The target is a CheY-like response regulator receiver domain from Methanomicrobiales: MAYRILLMDDEPAICEITGILLKKLGYDPTIAVTGEEALAEYKKGRENGNPYDVIILDLTIPGGMGGREVISIIRESDPDVKVLVSSGDLSDPAIISYADYGFSGVLAKPYNKVGLDQAIKSVLSS

The starting binder is an antibody Fv with a heavy chain (HC) and a light chain (LC): VH: EVQLQESGPSLVKPSQTLSLTCSVTGDSVTSSSWSWIRKFPGNKLEYMGYISFSGRTKYHPSLKSRISITRDTSKNQYYLQLNSVTTEDTATYYCASYRGTVWGAGTTVTVSS VL: DIVLTQSPATLSVTPGDSVSLSCRASQSIDSNLHWYQQKSHESPRLLIKYATTLLSGIPSRFSGSGSGTDFTLSINSVETEDFGMYFCQQSYILITTFGGGTKLEIK

Structure prediction before any mutation:
Amino acid sequence: MAYRILLMDDEPAICEITGILLKKLGYDPTIAVTGEEALAEYKKGRENGNPYDVIILDLTIPGGMGGREVISIIRESDPDVKVLVSSGDLSDPAIISYADYGFSGVLAKPYNKVGLDQAIKSVLSS
Amino acid sequence: EVQLQESGPSLVKPSQTLSLTCSVTGDSVTSSSWSWIRKFPGNKLEYMGYISFSGRTKYHPSLKSRISITRDTSKNQYYLQLNSVTTEDTATYYCASYRGTVWGAGTTVTVSS
Amino acid sequence: DIVLTQSPATLSVTPGDSVSLSCRASQSIDSNLHWYQQKSHESPRLLIKYATTLLSGIPSRFSGSGSGTDFTLSINSVETEDFGMYFCQQSYILITTFGGGTKLEIK
């Protein structure tokens, strides 16, 4: 069975391109464009006995719930699910000290197919 | 409804190992994540660490070298082991859900010769 | 390390008074602040999560406000069952910390 990946990003182009890359890599992607949608998909997977294997969270959603807020809610009940934080600002404390915030790893923007696959495989093996 | 009950000694000598048991009812110990929290004389609370539903652990940095949290799925229990105790480890020890939504009744442990 | 400082340490009031308890964080924690009550001989009980969200079953006289570094728990018209210890807790980073507590006692 393909690993289930939940991607949260509010940029339509990133969602479209990353979704295509994930499918080409043999993953099963689901896209959420808001933090609320990401949480709803996460909870649905847990409730249905088909949880996501990796969640990729954009750190910052302007005017909305970003990755830091989403991880805080997920880690309220689930310390185990593998979560990558994605950002172009690698100086942010949530990136530098990602494990303290509950993230499992970092996916630096910009990323390509190889970088995406490497980040996912790294947290799956950890 | 989830219920948590601590058990173990009320008195431990310095340099010994403190061992406590949390019995879980109303949920499986492997379907949720569980923590230990202690309250010192003077009402200061310290989150000691957790064991996740997959068996991973994370500990407060100040305790990392002395603490172990484990579980036994057949008994539906999880455990605290704190090595090399001193009188400063005298506290009320609570088992709790991972982030503290549900708490046990607490058990007071005195470390004294 | 995120330090939470609660003030006052003790608050003496008469039933019917309205009170505010303060919790200050050593850095911004957004809204990742939770309030607990602990009465004598009981375990802590969660009252408010994420600074403002009142848990089901908690009386509406309790409310929370604040974000960033400054947070307040308010009790409108204190009742006799409200006396006890109040703790704030941060969940901004994975290893949570608690404030030193405020004792609410009868005058």

The site covers a helical stretch of the target from Arg68 to Ser77, the following loop through Pro79, Asp80 and Lys82, a patch around Asp100 and Tyr101, and the terminal Ser126. Numbering is sequential along each chain, and binder residues are marked HC or LC. All structures and binding outcomes here are computed predictions, not measurements. Each candidate is made from the incumbent, the best design so far, and compared with it.

## Candidate 1: LC position 94

Serine goes in place of LC Leu94, a CDR-L3 residue that rests against target Arg75 and Gly102 and shares a backbone-to-backbone hydrogen bond with target Asp100. The substitution appears to impair predicted binding, so the starting design stays.

The variant has no reliable pose from which to read new contacts. Serine could make the same backbone bond, so the cost may lie in lost side-chain bulk or a change in loop shape.

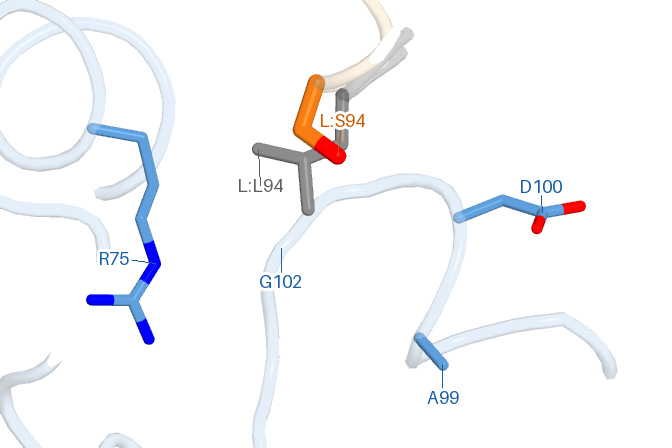
Serine (orange) in place of LC Leu94 (gray), overlaid on the incumbent's pose, with target Arg75, Ala99, Asp100 and Gly102 in blue. In every panel, a dashed line is a polar contact in that particular model; a bond that most other predictions lack is treated as absent in the text.

## Candidate 2: HC position 99

This candidate has phenylalanine in place of HC Arg99, which lies against target Glu76 from CDR-H3. The mutant's predicted binding is diminished, and arginine is kept.

Its placement on the target is uncertain. A rigid, hydrophobic ring is plausibly a poor neighbour for a carboxylate that needs water or polar partners.

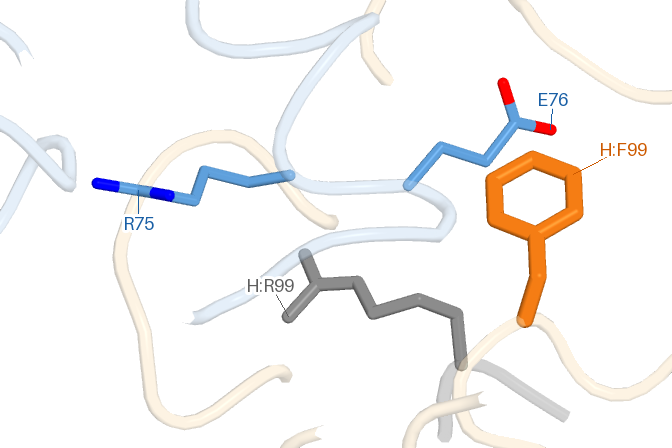
Phenylalanine in place of HC Arg99, overlaid on the incumbent's pose, with target Arg75 and Glu76.

## Candidate 3: HC position 56

Next is tryptophan in place of HC Arg56 in CDR-H2. The arginine hydrogen-bonds to the backbone of target Ser126, but also sits near the like charge of target Lys82. In the predictions, this candidate underperforms the incumbent and is dropped.

No dependable pose emerges. Any relief of charge repulsion may be outweighed by losing the hydrogen bond or by having to fit a bulky indole.

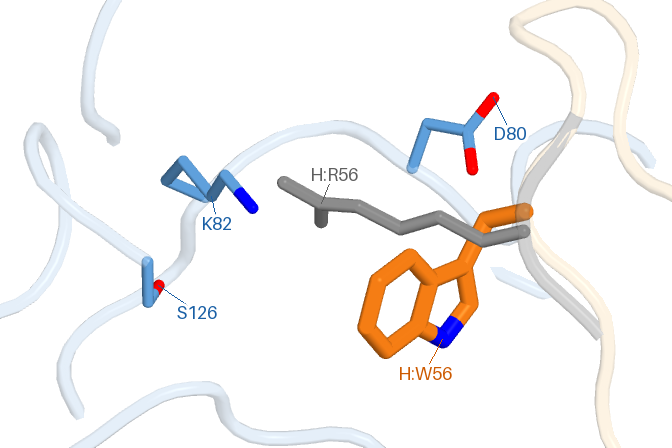
Tryptophan in place of HC Arg56, with target Asp80, Lys82 and Ser126.

## Candidate 4: HC position 50

Glycine goes in place of HC Tyr50, a CDR-H2 residue that leans on target Pro79. Think of this as a downgrade to predicted binding, which leaves the incumbent in place.

The new contacts cannot be assigned. Aromatic rings pair well with proline, and glycine probably takes that surface away while loosening the backbone.

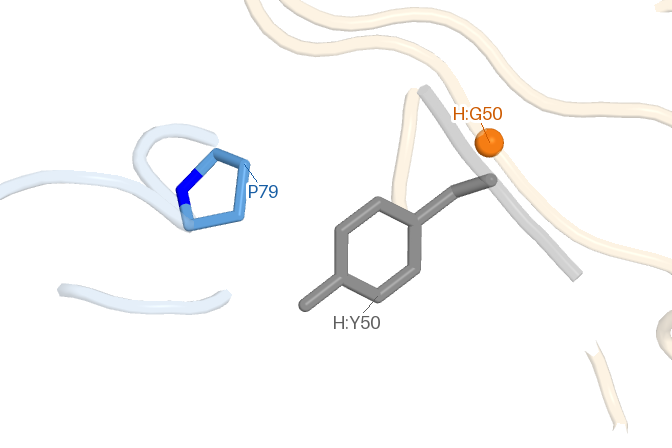
Glycine in place of HC Tyr50, with target Pro79.

## Candidate 5: HC position 54

Here asparagine stands in place of HC Ser54, which hydrogen-bonds to target Asp80 through both backbone and side chain. Introduced into the incumbent, it produces a loss in modelled binding and is not kept.

The complex is too uncertain to show why. Serine's short hydroxyl and backbone amide can hold one carboxylate together, and asparagine's longer reach may spoil that geometry.

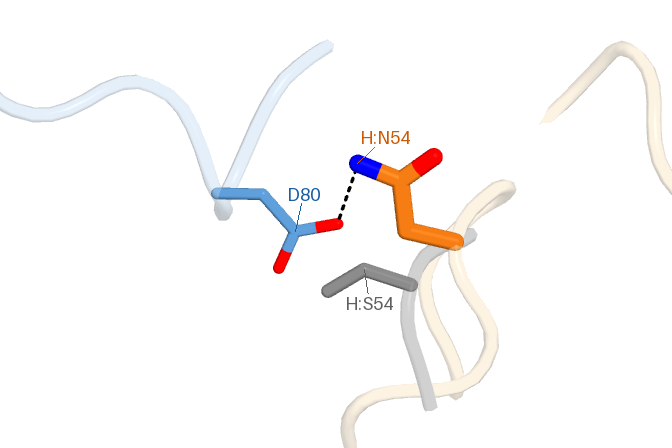
Asparagine in place of HC Ser54, with target Asp80.

## Candidate 6: HC position 98

The substitution is aspartate in place of HC Tyr98. This CDR-H3 tyrosine lies across target Arg75, Glu76, Ser77 and Pro79 and hydrogen-bonds to the Arg75 backbone. In the variant, predicted recognition of the target is poorer, so tyrosine stays.

There is no trustworthy pose, but aspartate is presumably too short to cover that surface. It also brings negative charge toward an acidic stretch of the target.

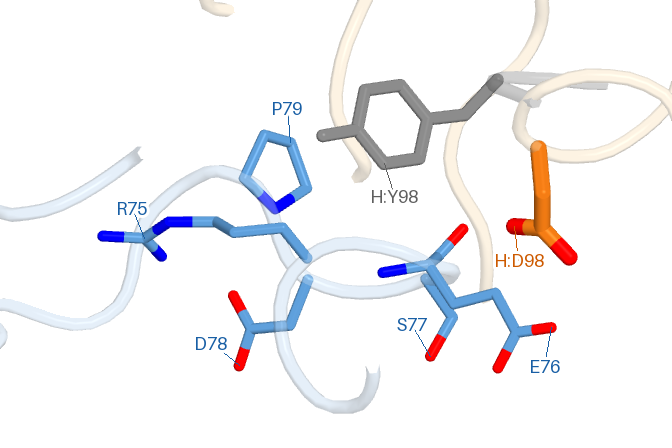
Aspartate in place of HC Tyr98, with target Arg75 through Pro79.

## Candidate 7: LC position 92

Glutamine goes in place of LC Tyr92, a CDR-L3 residue that hydrogen-bonds to target Arg68 and nestles against both it and target Tyr101. This appears to impair computed binding, and the incumbent is unchanged.

The prediction does not settle on a bound arrangement. Glutamine can still form hydrogen bonds, which suggests that the tyrosine's flat ring or its reach matters here.

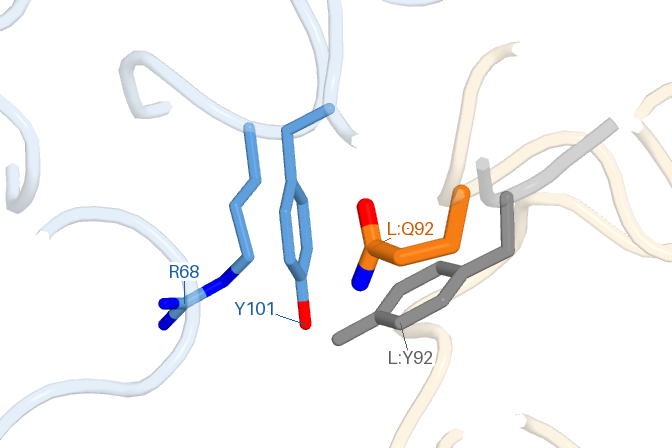
Glutamine in place of LC Tyr92, with target Arg68 and Tyr101.

## Candidate 8: HC position 98

This time methionine is in place of HC Tyr98, the residue that bonds to the target Arg75 backbone and extends over to Pro79. The mutant's expected binding is diminished, and it is set aside.

Its contacts are unresolved. Methionine offers hydrophobic bulk with neither ring nor hydroxyl, so bulk alone seems insufficient.

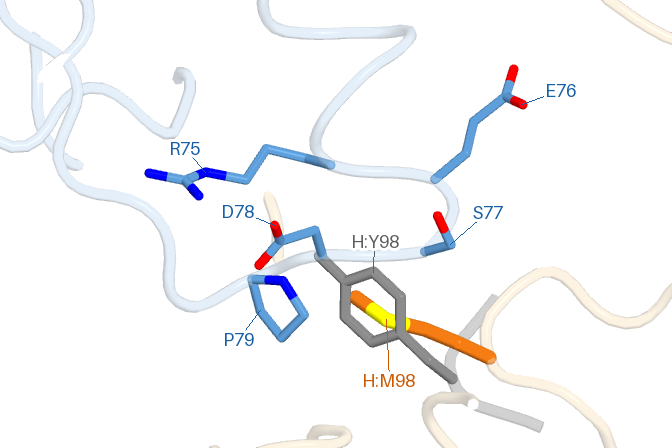
Methionine in place of HC Tyr98, with target Arg75 through Pro79.

## Candidate 9: HC position 33

In CDR-H1, tyrosine goes in place of HC Ser33, which touches target Pro79. The candidate is predicted to underperform the incumbent, so serine remains.

Without a credible pose, crowding is only an inference. HC Tyr50, HC Ser52 and HC Tyr98 already surround the same proline, perhaps leaving no room for another ring.

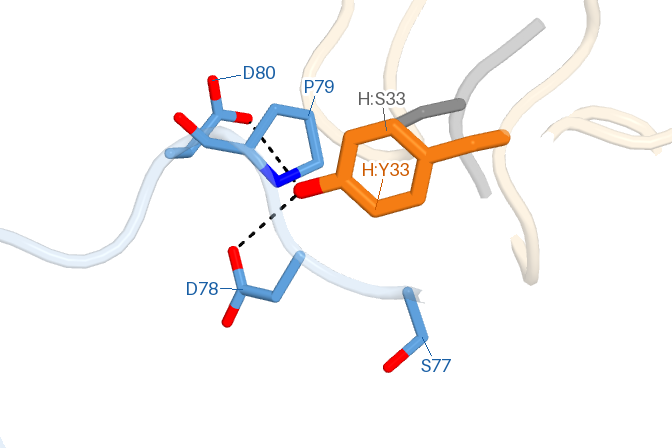
Tyrosine in place of HC Ser33, with target Ser77 through Asp80.

## Candidate 10: LC position 50

In CDR-L2, phenylalanine goes in place of LC Tyr50, which sits against target Glu76 and hydrogen-bonds to it. Think of this as a large upgrade to predicted binding. The candidate becomes the incumbent, carrying LC Phe50 forward.

The ring still meets target Glu76, but the hydrogen bond is gone, so the contacts alone do not explain the gain. One possibility is that the bond did not repay the cost of stripping water from the hydroxyl and carboxylate. Another is that the ring settles more comfortably without its hydroxyl.

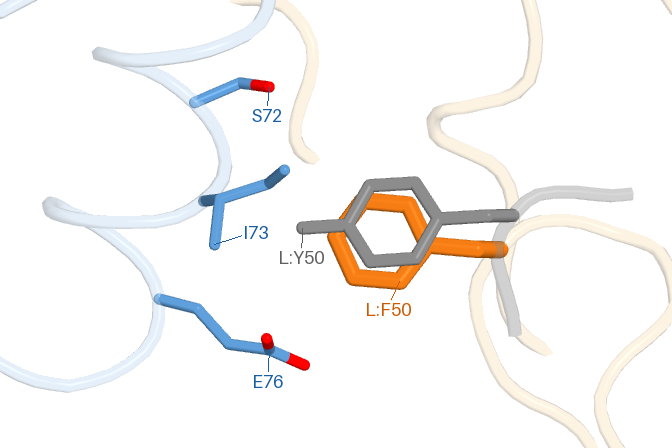
Phenylalanine in place of LC Tyr50, with target Ser72, Ile73 and Glu76.

## Candidate 11: HC position 33

Isoleucine goes in place of HC Ser33, the small residue beside target Pro79. Introduced into the new incumbent, it produces a large loss in predicted binding and is dropped.

The binder cannot be placed with confidence. Both tyrosine and the branched isoleucine fare worse than serine, which fits a position with little spare room.

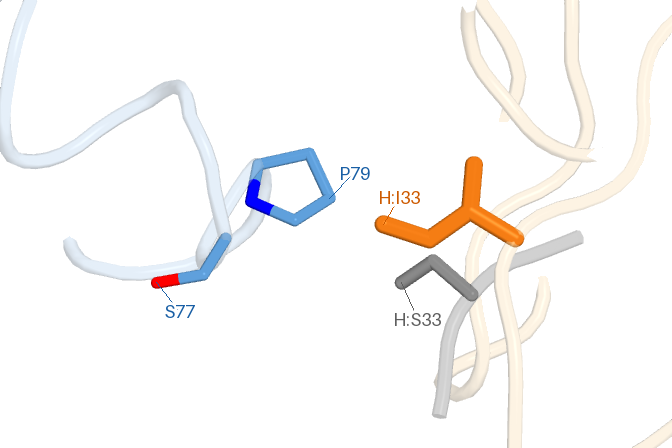
Isoleucine in place of HC Ser33, with target Ser77 and Pro79.

## Candidate 12: HC position 99

Now valine stands in place of HC Arg99, the neighbour of target Glu76. In this variant, modelled recognition of the target is far poorer, and the incumbent holds.

No clear interface is predicted. Valine and phenylalanine differ greatly in shape, so their shared lack of polarity is a plausible common problem.

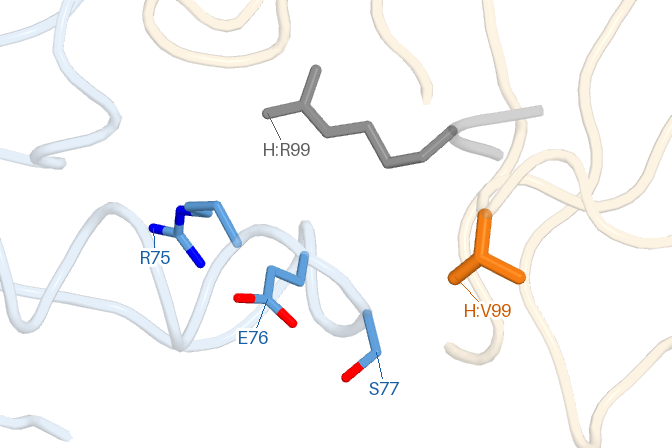
Valine in place of HC Arg99, with target Arg75, Glu76 and Ser77.

## Candidate 13: HC position 98

Glutamine goes in place of HC Tyr98, which covers target Arg75, Glu76, Ser77 and Pro79. The substitution appears to impair predicted binding severely and is not carried forward.

The pose is again uncertain. Glutamine can donate a hydrogen bond, but probably cannot both reach the target Arg75 backbone and replace the ring's broad contact.

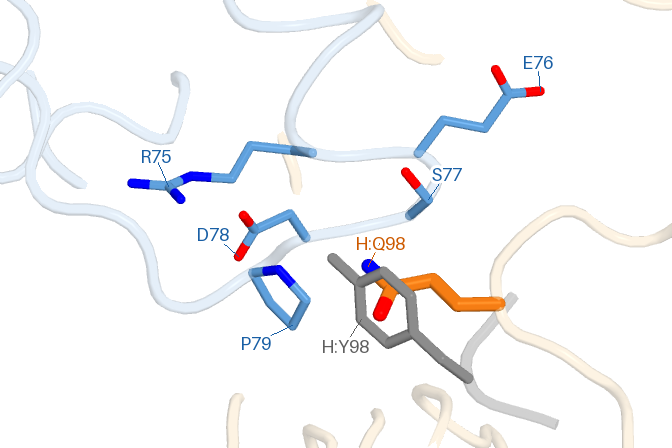
Glutamine in place of HC Tyr98, with target Arg75 through Pro79.

## Candidate 14: HC position 99

Glutamate in place of HC Arg99 reverses the charge of a side chain that touches target Glu76. The mutant's predicted binding is greatly enhanced. It becomes the incumbent, with both HC Glu99 and LC Phe50.

The glutamate lies against target Ser77, and other contacts shift. HC Phe53 gains a backbone hydrogen bond to target Asp80, framework residue LC Lys49 meets target Glu76, and LC Phe50 reaches target Ser72. Meanwhile, LC Leu94 loses touch with target Arg75.

Simple charge matching would have favored arginine beside target Glu76. A possible explanation is that glutamate keeps the position polar, unlike phenylalanine or valine, while letting the Fv reseat with LC Lys49 next to that acid.

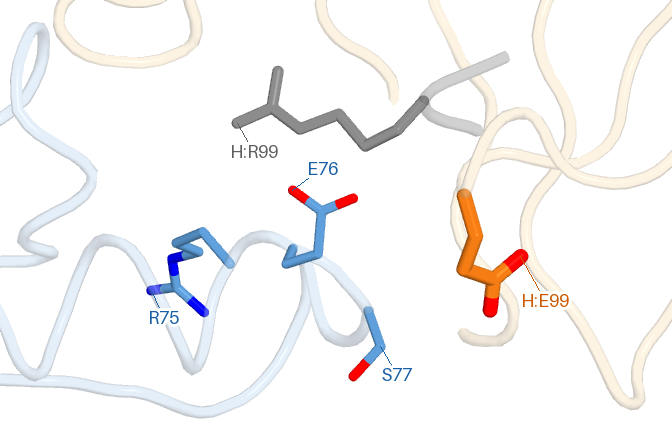
Glutamate in place of HC Arg99, with target Arg75, Glu76 and Ser77.

## Candidate 15: HC position 98

Leucine goes in place of HC Tyr98, which still bonds to the target Arg75 backbone and contacts target Arg75, Glu76, Ser77 and Pro79. The candidate is predicted to underperform the incumbent by a wide margin, so tyrosine is retained.

Leucine keeps only the contacts with target Ser77 and Pro79. Three others also vanish: the HC Phe53 backbone bond to target Asp80, HC Glu99 against target Ser77, and LC Lys49 against target Glu76. Together with the aspartate, methionine and glutamine results, this suggests that the tyrosine helps seat the wider interface, although no candidate separates the role of its ring from that of its hydroxyl.

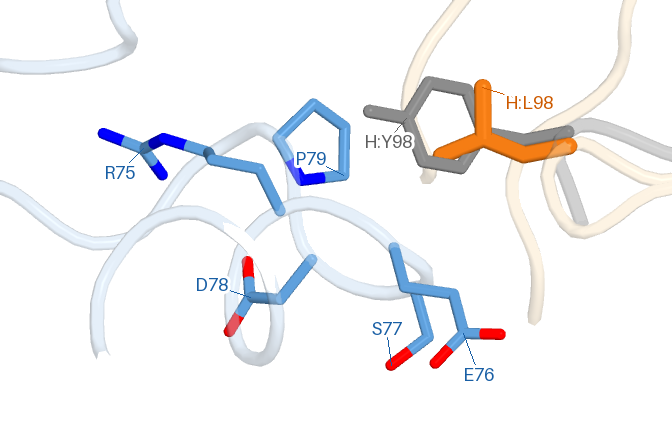
Leucine in place of HC Tyr98, with target Arg75 through Pro79.

## The final design and what the target favors

The best design overall is candidate 14, with phenylalanine in place of LC Tyr50 and glutamate in place of HC Arg99. It is predicted to bind far better than the start, with a confidently modelled interface.

Its sequence is: VH: EVQLQESGPSLVKPSQTLSLTCSVTGDSVTSSSWSWIRKFPGNKLEYMGYISFSGRTKYHPSLKSRISITRDTSKNQYYLQLNSVTTEDTATYYCASYEGTVWGAGTTVTVSS VL: DIVLTQSPATLSVTPGDSVSLSCRASQSIDSNLHWYQQKSHESPRLLIKFATTLLSGIPSRFSGSGSGTDFTLSINSVETEDFGMYFCQQSYILITTFGGGTKLEIK

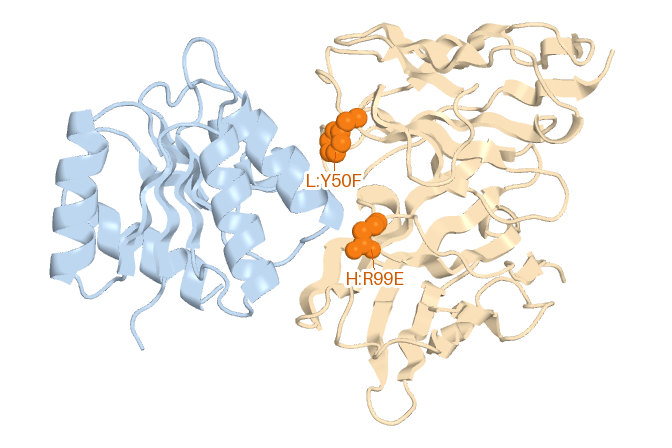
The whole final complex, with the target in pale blue, the binder in pale orange and the side chains that differ from the start as orange spheres.

The predictions favor tyrosine at HC 98, spanning the end of the target helix and Pro79. Around that proline they favor an aromatic residue at HC 50 and a small one at HC 33. Target Asp80 is held by HC Ser52, HC Ser54 and the CDR-H2 backbone, while HC Arg56 reaches target Ser126 and is preferred to tryptophan despite the nearby positive charge.

Along the helix, the predictions favor a ring without a hydroxyl at LC 50, which finally lies against target Ser72, Ile73 and Glu76. They also favor glutamate at HC 99, tested only alongside LC Phe50. In CDR-L3, they support keeping LC Tyr92 against target Arg68 and Tyr101, and LC Leu94 beside target Asp100.

The changes to avoid, on these predictions, are replacing HC Tyr98, enlarging HC Ser33 or HC Ser54, putting a hydrophobic side chain at HC 99, shrinking LC Leu94 to serine, and removing the ring from HC Tyr50 or LC Tyr92.